The starting design is a 117-residue nanobody aimed at the alginate biosynthesis protein AlgF from Rhodobacterales. It has no well-defined position on the target, so there are no dependable contacts to build on. All structures and binding changes here are computed from modelled interfaces rather than measured.

Target sequence: MISLEFRILCIAVAFWAASSALAQDNSLYTEAASDDASFVRFVGFQGGTLASFAGKTFDLSLVDAGAYIPVSSSTLEDVPAGRFQTVLRKVDGSVVTVVEAARNRQTKVFLFLINTTQQPLELRLADNSATVIEAVPSGESGQRGVNPVSVSLGVFAQGADNPLGAFDVQLQRGQNLSFVATEQGIELIENSFGPVAK

Starting nanobody: QVQLQESGGGLVEAGGSLRLSCLGSGLVSRLLIMGWFRQAPGKEREFVASIFLLLDETNYADSVKGRFTISRDNAKNTVYLQMSSLKPEDTAVYYCAGLTRSGDYVWGQGTQVTVSS

Backbone model:
Amino acid sequence: MISLEFRILCIAVAFWAASSALAQDNSLYTEAASDDASFVRFVGFQGGTLASFAGKTFDLSLVDAGAYIPVSSSTLEDVPAGRFQTVLRKVDGSVVTVVEAARNRQTKVFLFLINTTQQPLELRLADNSATVIEAVPSGESGQRGVNPVSVSLGVFAQGADNPLGAFDVQLQRGQNLSFVATEQGIELIENSFGPVAK
Amino acid sequence: QVQLQESGGGLVEAGGSLRLSCLGSGLVSRLLIMGWFRQAPGKEREFVASIFLLLDETNYADSVKGRFTISRDNAKNTVYLQMSSLKPEDTAVYYCAGLTRSGDYVWGQGTQVTVSS
Repeated sequence: MISLEFRILCIAVAFWAASSALAQDNSLYTEAASDDASFVRFVGFQGGTLASFAGKTFDLSLVDAGAYIPVSSSTLEDVPAGRFQTVLRKVDGSVVTVVEAARNRQTKVFLFLINTTQQPLELRLADNSATVIEAVPSGESGQRGVNPVSVSLGVFAQGADNPLGAFDVQLQRGQNLSFVATEQGIELIENSFGPVAK
Repeated sequence: QVQLQESGGGLVEAGGSLRLSCLGSGLVSRLLIMGWFRQAPGKEREFVASIFLLLDETNYADSVKGRFTISRDNAKNTVYLQMSSLKPEDTAVYYCAGLTRSGDYVWGQGTQVTVSS
């Protein structure tokens, strides 16, 4: 055996209840978003009812935690149509806004790494045998379209040999998964959409 | 269980081309790497090419770089080896191989490629 790639995956994989990480069988949209819509989600807002973003107040009681809220870009300050953003409230109360990578085709599985930590992070196979998303600087996001397979993925600090958090996933065509990194840990969020904001 | 079935082997003149196919069946979603090995008479089985199914990243033995191309068809669970500029030294039984997430190897039965001078 000469190829290193043929010896990659000696990982003993703990079965997670994979249905929680599987493709969204629910509709991605409960109603049609306008042509000028942008998309914002709020993470770490402890069941709070109101949040401000780009000059507009959002009622978070109307959406599942972490769901993207479609909103007309014309009602927002300096947010172009089609933009995806994560607004994260840290445990110390500070708020970080991360502009996400542009959305591409929906024919693959799309993986996102949202980095709200102070150090560069990357997404790799959990056994550190291959990199999936190259280093993402503090306050930024990265993405990669991948094929649907069963795989164990981890978020690593750049240069580290061990993951900050690892997840067993069964990737499904059309699925979008976000790895949201904070100083407290890695949250895996399957992307979904809430009602259109008025 | 995963099963692999090769096809496309045969006799070809030096300088010619041939395309091998490997059809996967059964629990193919458990495969992370698919690839090709070959074994000439009296020699050990040697690596030819592989594709990492998550990212479609390919790897080749030095002896075939620039002449062979591995590719896949997601819809058909099929991996191809396009062989070009064939040499008599490429004469071998070609085996399709798969590597699962758990580290298990799966092998096809092999297909003969013979390159005449």

Residues are numbered sequentially along each chain, not by an antibody scheme. Each trial makes replacements in the nanobody and is compared with the baseline, the best design up to that point.

Trial 1 makes Arg30Leu/Leu99Lys, in CDR1 and CDR3, and is predicted to stabilize the complex. Lys99 lies against target Phe6, where the hydrocarbon stem of a lysine can cover an aromatic ring while its charged tip remains exposed. Leu30 finds no consistent partner. With no reliable earlier placement for comparison, the gain cannot be assigned to either replacement. Both enter the baseline.

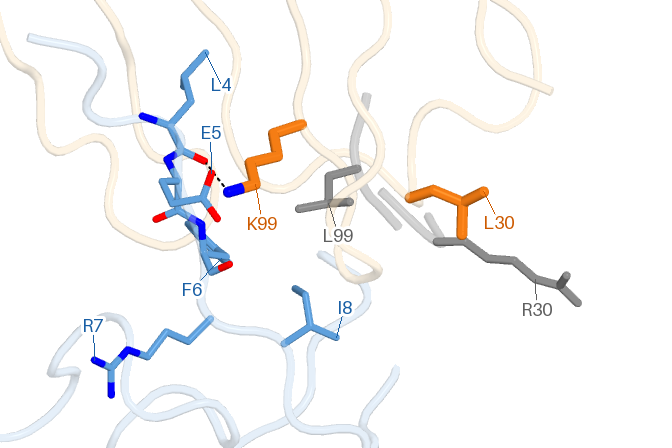
Arg30Leu/Leu99Lys near target Leu4 to Ile8, with old side chains in gray, new ones in orange and target residues in blue. These views use one predicted model apiece and draw its polar contacts as dashes; only those that persist from model to model count as bonds in the text.

Trial 2, Arg101Phe/Ser102Arg in CDR3, is predicted to be highly advantageous. Previously, Arg101 both leaned on target Val151 and formed a salt bridge with target Asp168, while Ser102 had no steady role. Now Phe101 spreads over target Ser150, Val151 and Asp168, and Arg102 takes over the salt bridge. Binder Ser29 also gains a backbone hydrogen bond to target Ser150. The likely benefit is a division of labor, with a ring covering the strand surface and its neighbor pairing with the acid. This design becomes the baseline.

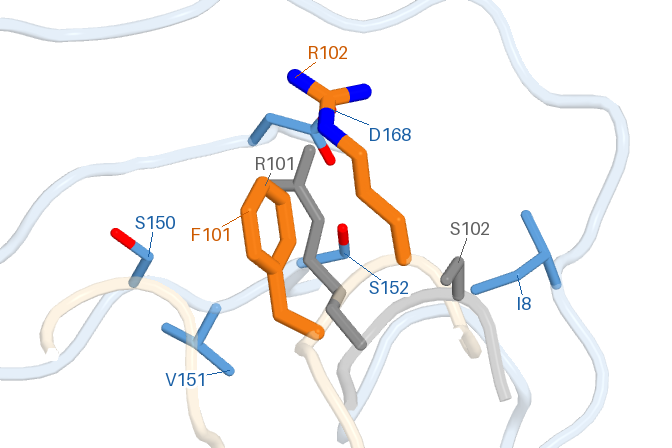
Arg101Phe/Ser102Arg beside target Ser150, Val151, Ser152 and Asp168.

Trial 3 tests Leu31His/Leu32Met in CDR1, which is predicted to be severely damaging. In the baseline, Leu31 grazes target Val149 and Leu32 rests on target Val151. After the change, the nanobody cannot be placed reliably. A polar histidine and a more flexible methionine may suit these valines poorly, though their effects cannot be separated. Both leucines stay.

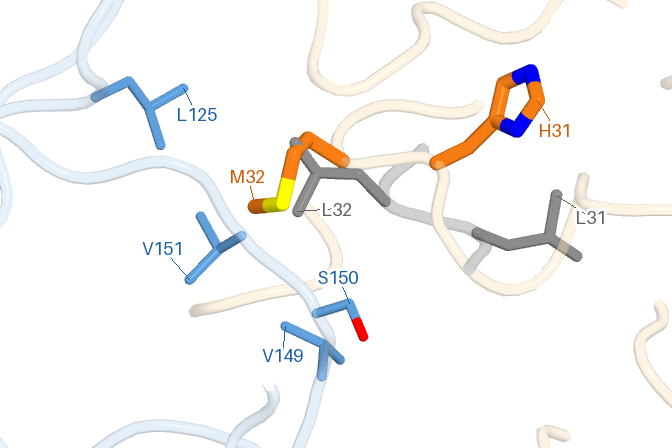
Leu31His/Leu32Met with target Leu125 and Val149 to Val151.

In trial 4, Leu32Ile/Leu55Phe, spanning CDR1 and CDR2, is predicted to destabilize the complex. Ile32 reaches target Val149 as well as Val151, but Phe55 keeps only target Arg144, giving up the leucine's contact with target Val146. The nanobody shifts, separating binder Phe52, Lys99 and Tyr105 from target Ala130, Phe6 and Ile2, respectively. A local gain seems to be outweighed by losses across the interface, and the pair is dropped.

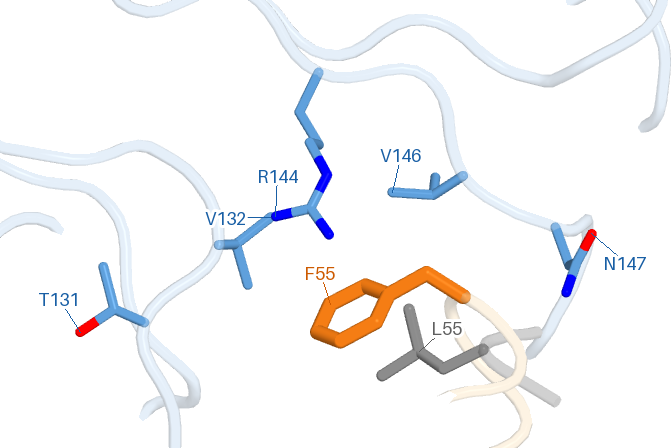
Leu55Phe among target Val132, Arg144, Val146 and Asn147.

Trial 5 brings Leu31Met/Asp56Leu, again in CDR1 and CDR2, and the predicted effect is deleterious. Met31 loses the light touch on target Val149. Asp56 was hydrogen-bonded to target Asn147, whereas a leucine side chain cannot make such a bond and only brushes that residue. The binder also moves, and its Ser29 loses the bond to target Ser150. Removing a polar partner from the asparagine is a plausible cost. The baseline stands.

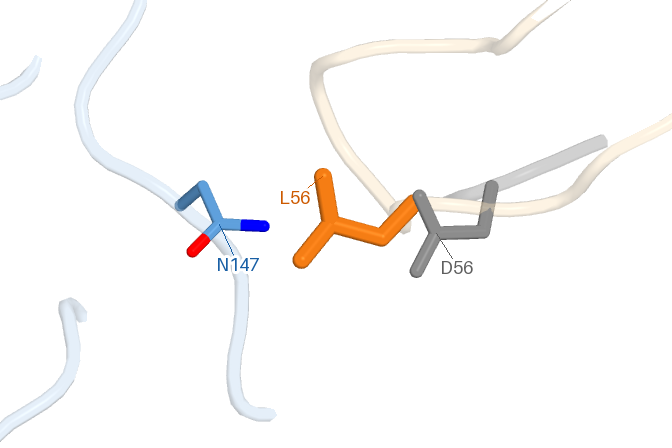
Asp56Leu next to target Asn147.

Trial 6 pairs Ser29Asn in CDR1 with Phe101Thr in CDR3 and is predicted to destabilize the complex greatly. Asn29 keeps the hydrogen bond to target Ser150 and adds a link between the two backbones. Thr101, however, reaches only target Ser150, leaving the contacts with target Val151 and Asp168 behind. The pose changes, and binder Tyr105 leaves target Ile2. Extra hydrogen bonding apparently does not make up for the surface a small side chain leaves uncovered. Neither replacement is kept.

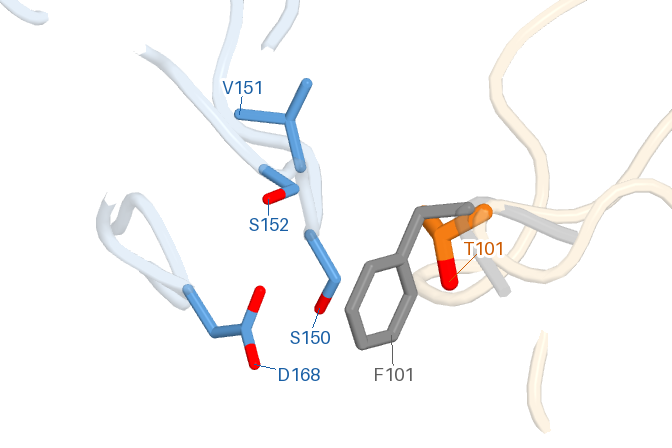
Phe101Thr facing target Ser150 to Ser152 and Asp168.

For trial 7, Ile33Val/Leu53His in CDR1 and CDR2, the prediction is damaging. The shorter Val33 no longer reaches target Phe6, while His53 preserves the backbone hydrogen bond to target Asn147. As the nanobody resettles, its Leu32 gains target Val149, but its Ser29 and Leu54 lose hydrogen bonds to target Ser150 and Asn147, and its Tyr105 loses target Ile2. These scattered losses may explain the result, and the baseline is unchanged.

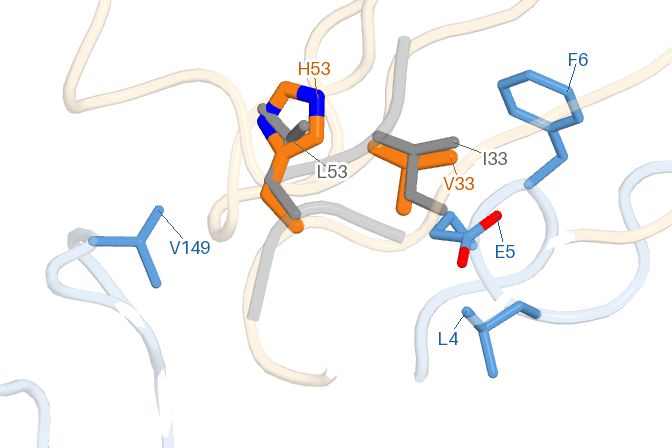
Ile33Val/Leu53His with target Leu4, Glu5, Phe6 and Val149.

Trial 8 combines Phe52Val in CDR2 with Arg102Tyr in CDR3, and is predicted to be strongly deleterious. Phe52 had rested against target Leu125 and Ala130, and Arg102 had paired with target Asp168. The variant has no dependable placement. Valine has much less reach than phenylalanine and tyrosine has no positive charge, so either replacement could be responsible. Both are discarded.

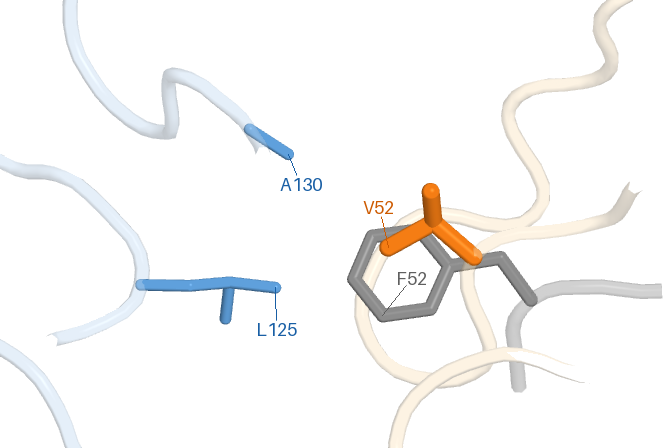
Phe52Val near target Leu125 and Ala130.

Trial 9, Leu32Ile/Tyr105Asn in CDR1 and CDR3, is predicted to destabilize the complex. Ile32 again extends its contact from target Val151 to Val149. The small, polar Asn105 does not hold target Ile2 as the tyrosine did, and a shift in pose costs binder Ser29 its bond to target Ser150. The additional valine contact does not rescue the pair, which is set aside.

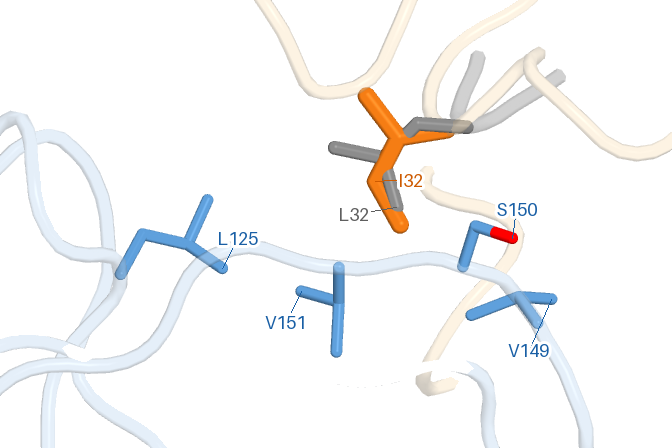
Leu32Ile beside target Leu125 and Val149 to Val151.

Trial 10 joins the same CDR1 replacement to another in CDR3, Leu32Ile/Phe101Gln, with a result predicted to be damaging. This time Ile32 leaves target Val151 and merely skims target Ser150. Gln101 touches target Val151 and Ser152 but not Ser150 or Asp168. In the altered pose, binder Ser29, Leu54 and Tyr105 lose target Ser150, Val151 and Ile2, respectively. The baseline holds. Isoleucine at 32 has accompanied repeated setbacks, but always with another replacement, so its own effect is uncertain.

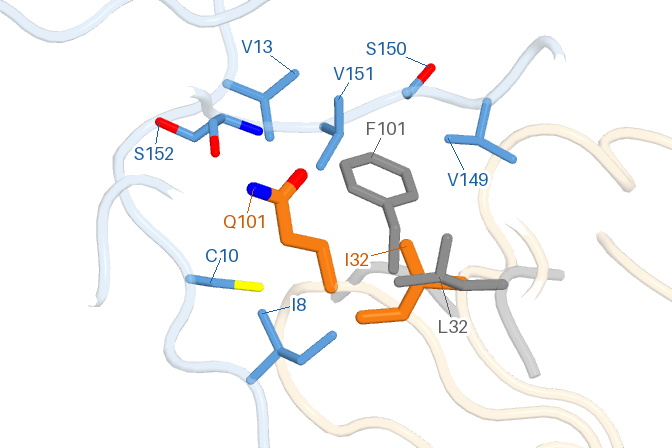
Leu32Ile/Phe101Gln with target Ile8, Cys10, Val13 and Val149 to Ser152.

Trial 11 introduces Ser29Pro/Leu54Pro in CDR1 and CDR2, predicted to be very damaging. In the baseline, Ser29 bonds to target Ser150, while Leu54 nestles among target Val146, Val149 and Val151 and makes backbone hydrogen bonds with target Asn147. With the prolines, no clear binding arrangement emerges. Proline lacks an amide hydrogen and restricts backbone shape, so it probably disturbs these bonds, besides removing the leucine's reach. The variant is rejected.

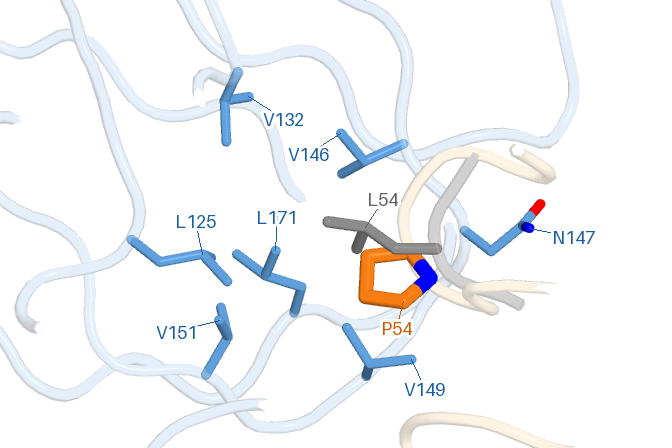
Leu54Pro among target Val146, Asn147, Val149, Val151 and Leu171.

Trial 12 makes Leu30Val/Arg102Lys, in CDR1 and CDR3, and is predicted to be neutral. Val30 brushes target Ser150 just as leucine did, and Lys102 maintains the salt bridge with target Asp168, suggesting that either positive side chain can serve. The pose moves and binder Tyr105 loses target Ile2 without an evident penalty, so that contact probably does not explain the earlier setbacks alone. With no gain, the baseline is retained.

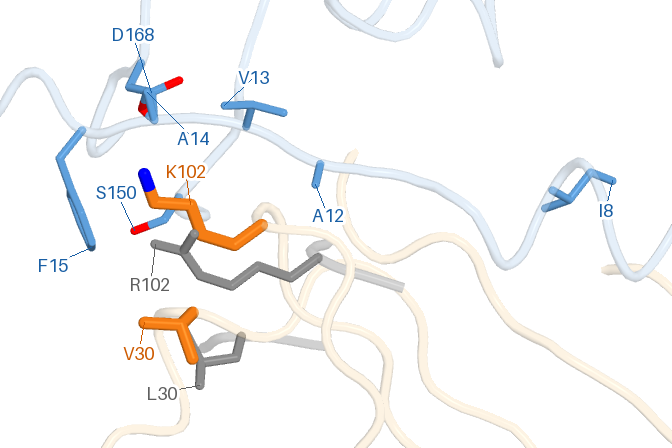
Leu30Val/Arg102Lys with target Ile8, Ala12 to Phe15, Ser150 and Asp168.

In trial 13, the CDR2 pair Phe52Leu/Leu53Val is predicted to be beneficial. Leu52 keeps target Leu125 but releases Ala130. Val53 retains the backbone hydrogen bond to target Asn147 and adds contact with target Val149. The nanobody shifts, bringing its Leu32 onto target Val149 and its Phe101 onto target Ser152. In exchange, binder Ser29 and Leu54 each give up a hydrogen bond, to target Ser150 and Asn147, and binder Leu55 leaves target Val146. The smaller side chains may allow a closer fit around the valine-bearing strand that outweighs these losses. Both are carried into the baseline.

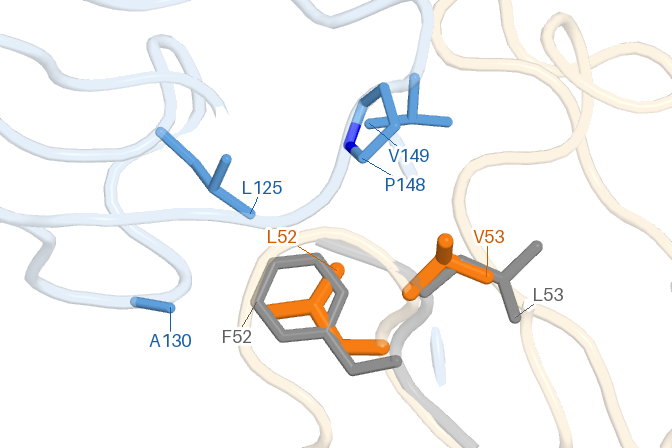
Phe52Leu/Leu53Val near target Leu125, Ala130, Pro148 and Val149.

Trial 14, Leu32Phe/Leu55Thr in CDR1 and CDR2, is predicted to destabilize the complex sharply. In the current baseline, Leu32 covers target Val149 and Val151, and Leu55 meets target Val132. The variant has no trustworthy placement. A rigid ring may crowd the valines, while threonine offers less nonpolar surface than leucine. Neither replacement is adopted.

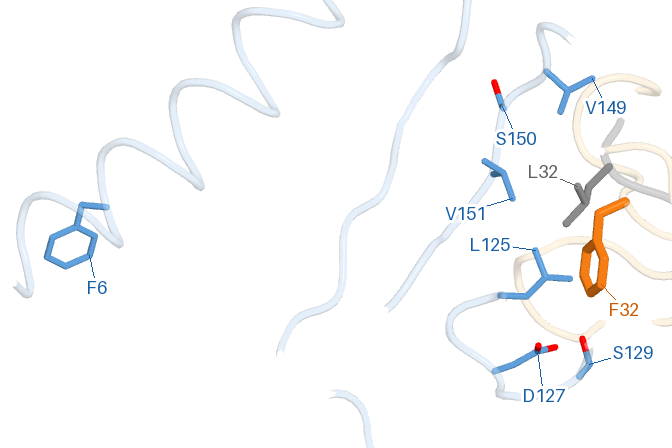
Leu32Phe with target Phe6, Leu125 and Val149 to Val151.

Trial 15 tries Val53Ala/Phe101Lys, in CDR2 and CDR3, and is predicted to be deleterious. Ala53 keeps the backbone bond to target Asn147 but is too short to touch target Val149. Lys101 still lies along target Ser150, Val151 and Asp168 and adds a hydrogen bond to Ser150, although it loses target Ser152. Each position gives up some packing, so this trial alone cannot locate the cost. The baseline remains.

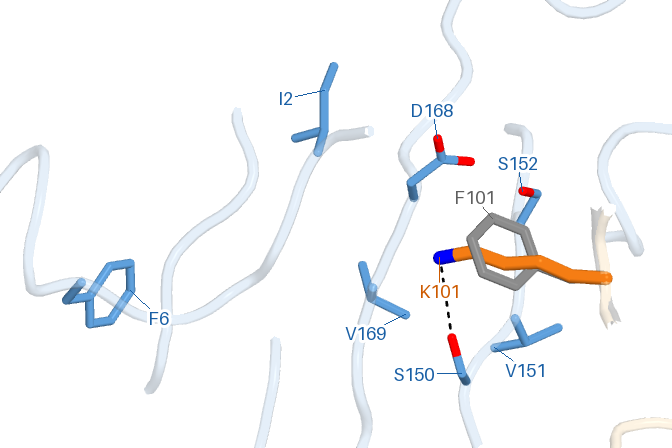
Phe101Lys beside target Ser150 to Ser152, Asp168 and Val169.

Trial 16 applies Val53Gly/Leu54Thr to CDR2, and the prediction is strongly damaging. The baseline residues together cover target Val146, Val149 and Val151 and anchor the loop to target Asn147 through backbone bonds. The variant cannot be positioned with confidence. Glycine removes a side chain and loosens the loop, while threonine is shorter and more polar than leucine, so the pair likely undoes the hydrophobic fit. It is not kept.

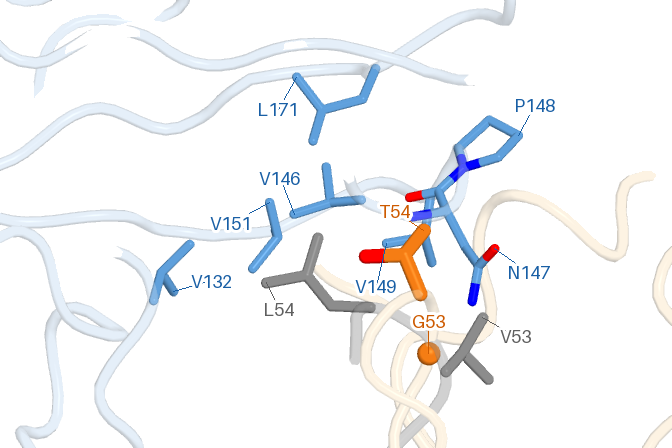
Val53Gly/Leu54Thr laid onto the baseline's pose, near target Val146 to Val149, Val151 and Leu171.

Trial 17, Ser29Gly/Phe101Lys in CDR1 and CDR3, is predicted to be tolerated, with essentially no change. In this baseline Ser29 forms a backbone-to-backbone hydrogen bond with target Ser150, and glycine preserves it without a side chain. Lys101 hydrogen-bonds to target Ser150 and rests on target Val151, a narrower footprint than phenylalanine's. Since lysine is acceptable here, Val53Ala becomes the likelier cause of the decline in trial 15, unless Gly29 is compensating. The baseline is left as it is.

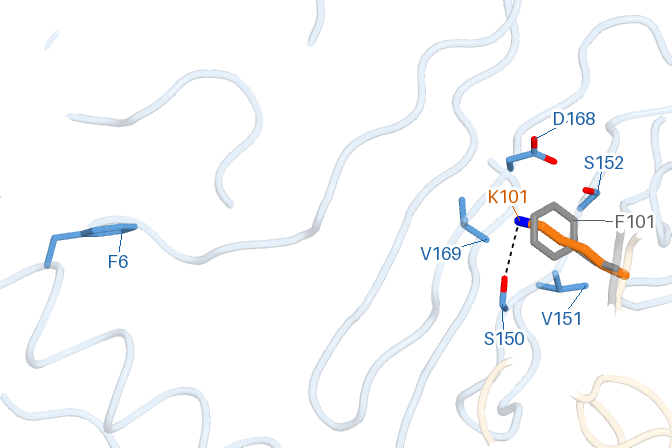
Phe101Lys with target Ser150 to Ser152, Asp168 and Val169.

Trial 18 makes Met34Arg/Thr100Asn, in CDR1 and CDR3, and is predicted to stabilize the complex. Neither position touches the target consistently before or after, so the contacts do not explain the gain. An indirect effect on loop shape is possible. Both replacements join the baseline.

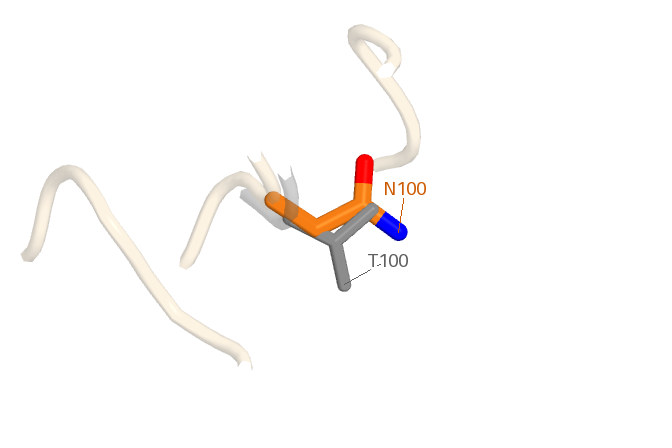
Thr100Asn, with no target residue close enough to be drawn.

The best design overall is that of trial 18, which carries Arg30Leu/Met34Arg/Phe52Leu/Leu53Val/Leu99Lys/Thr100Asn/Arg101Phe/Ser102Arg. It is predicted to be far more stable in complex than the starting nanobody, and its modelled interface is well defined.

Final nanobody: QVQLQESGGGLVEAGGSLRLSCLGSGLVSLLLIRGWFRQAPGKEREFVASILVLLDETNYADSVKGRFTISRDNAKNTVYLQMSSLKPEDTAVYYCAGKNFRGDYVWGQGTQVTVSS

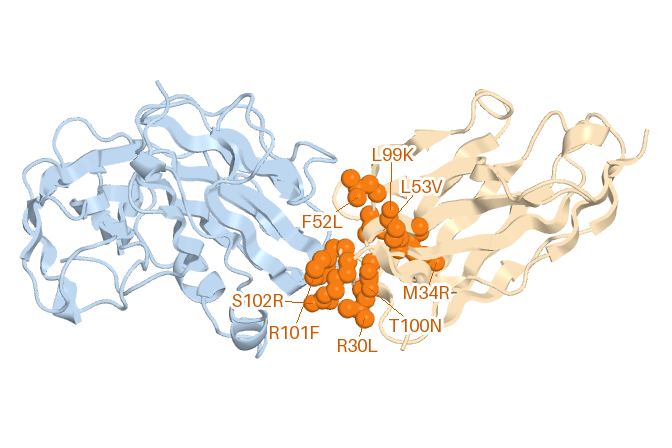
The whole final complex, with the target in pale blue, the binder in pale orange and side chains that differ from the start as orange spheres.

The predictions favor a binder that covers the target's hydrophobic patch of Val146, Val149 and Val151 with medium-sized aliphatic side chains. Binder Leu54 spans the patch, supported by Leu32 and Val53, while binder Leu52 meets target Leu125 and binder Leu55 meets target Val132 and Arg144. Hydrogen bonds appear to set the alignment: target Asn147 pairs with binder Asp56 and with the backbone at binder positions 53 and 54, and target Ser150 pairs with the backbone at binder position 29, where serine or glycine fits.

At binder position 101, the predictions favor a side chain long enough to lie across target Ser150 and Val151. Phenylalanine also reaches target Ser152 and Asp168, and lysine can be tolerated. Arginine or lysine at binder position 102 suits target Asp168 in earlier designs, though that salt bridge, like the contacts with the target's N-terminal segment, is not among the dependable features of the final interface.

The changes to avoid are prolines where the backbone bonds to the target, small or polar residues at binder positions 53 to 55, loss of the hydrogen-bonding side chain at 56, aromatic rings at 32 or 55, and threonine or glutamine at 101. Each was tested alongside another replacement, so these are inferences about what the predictions disfavor.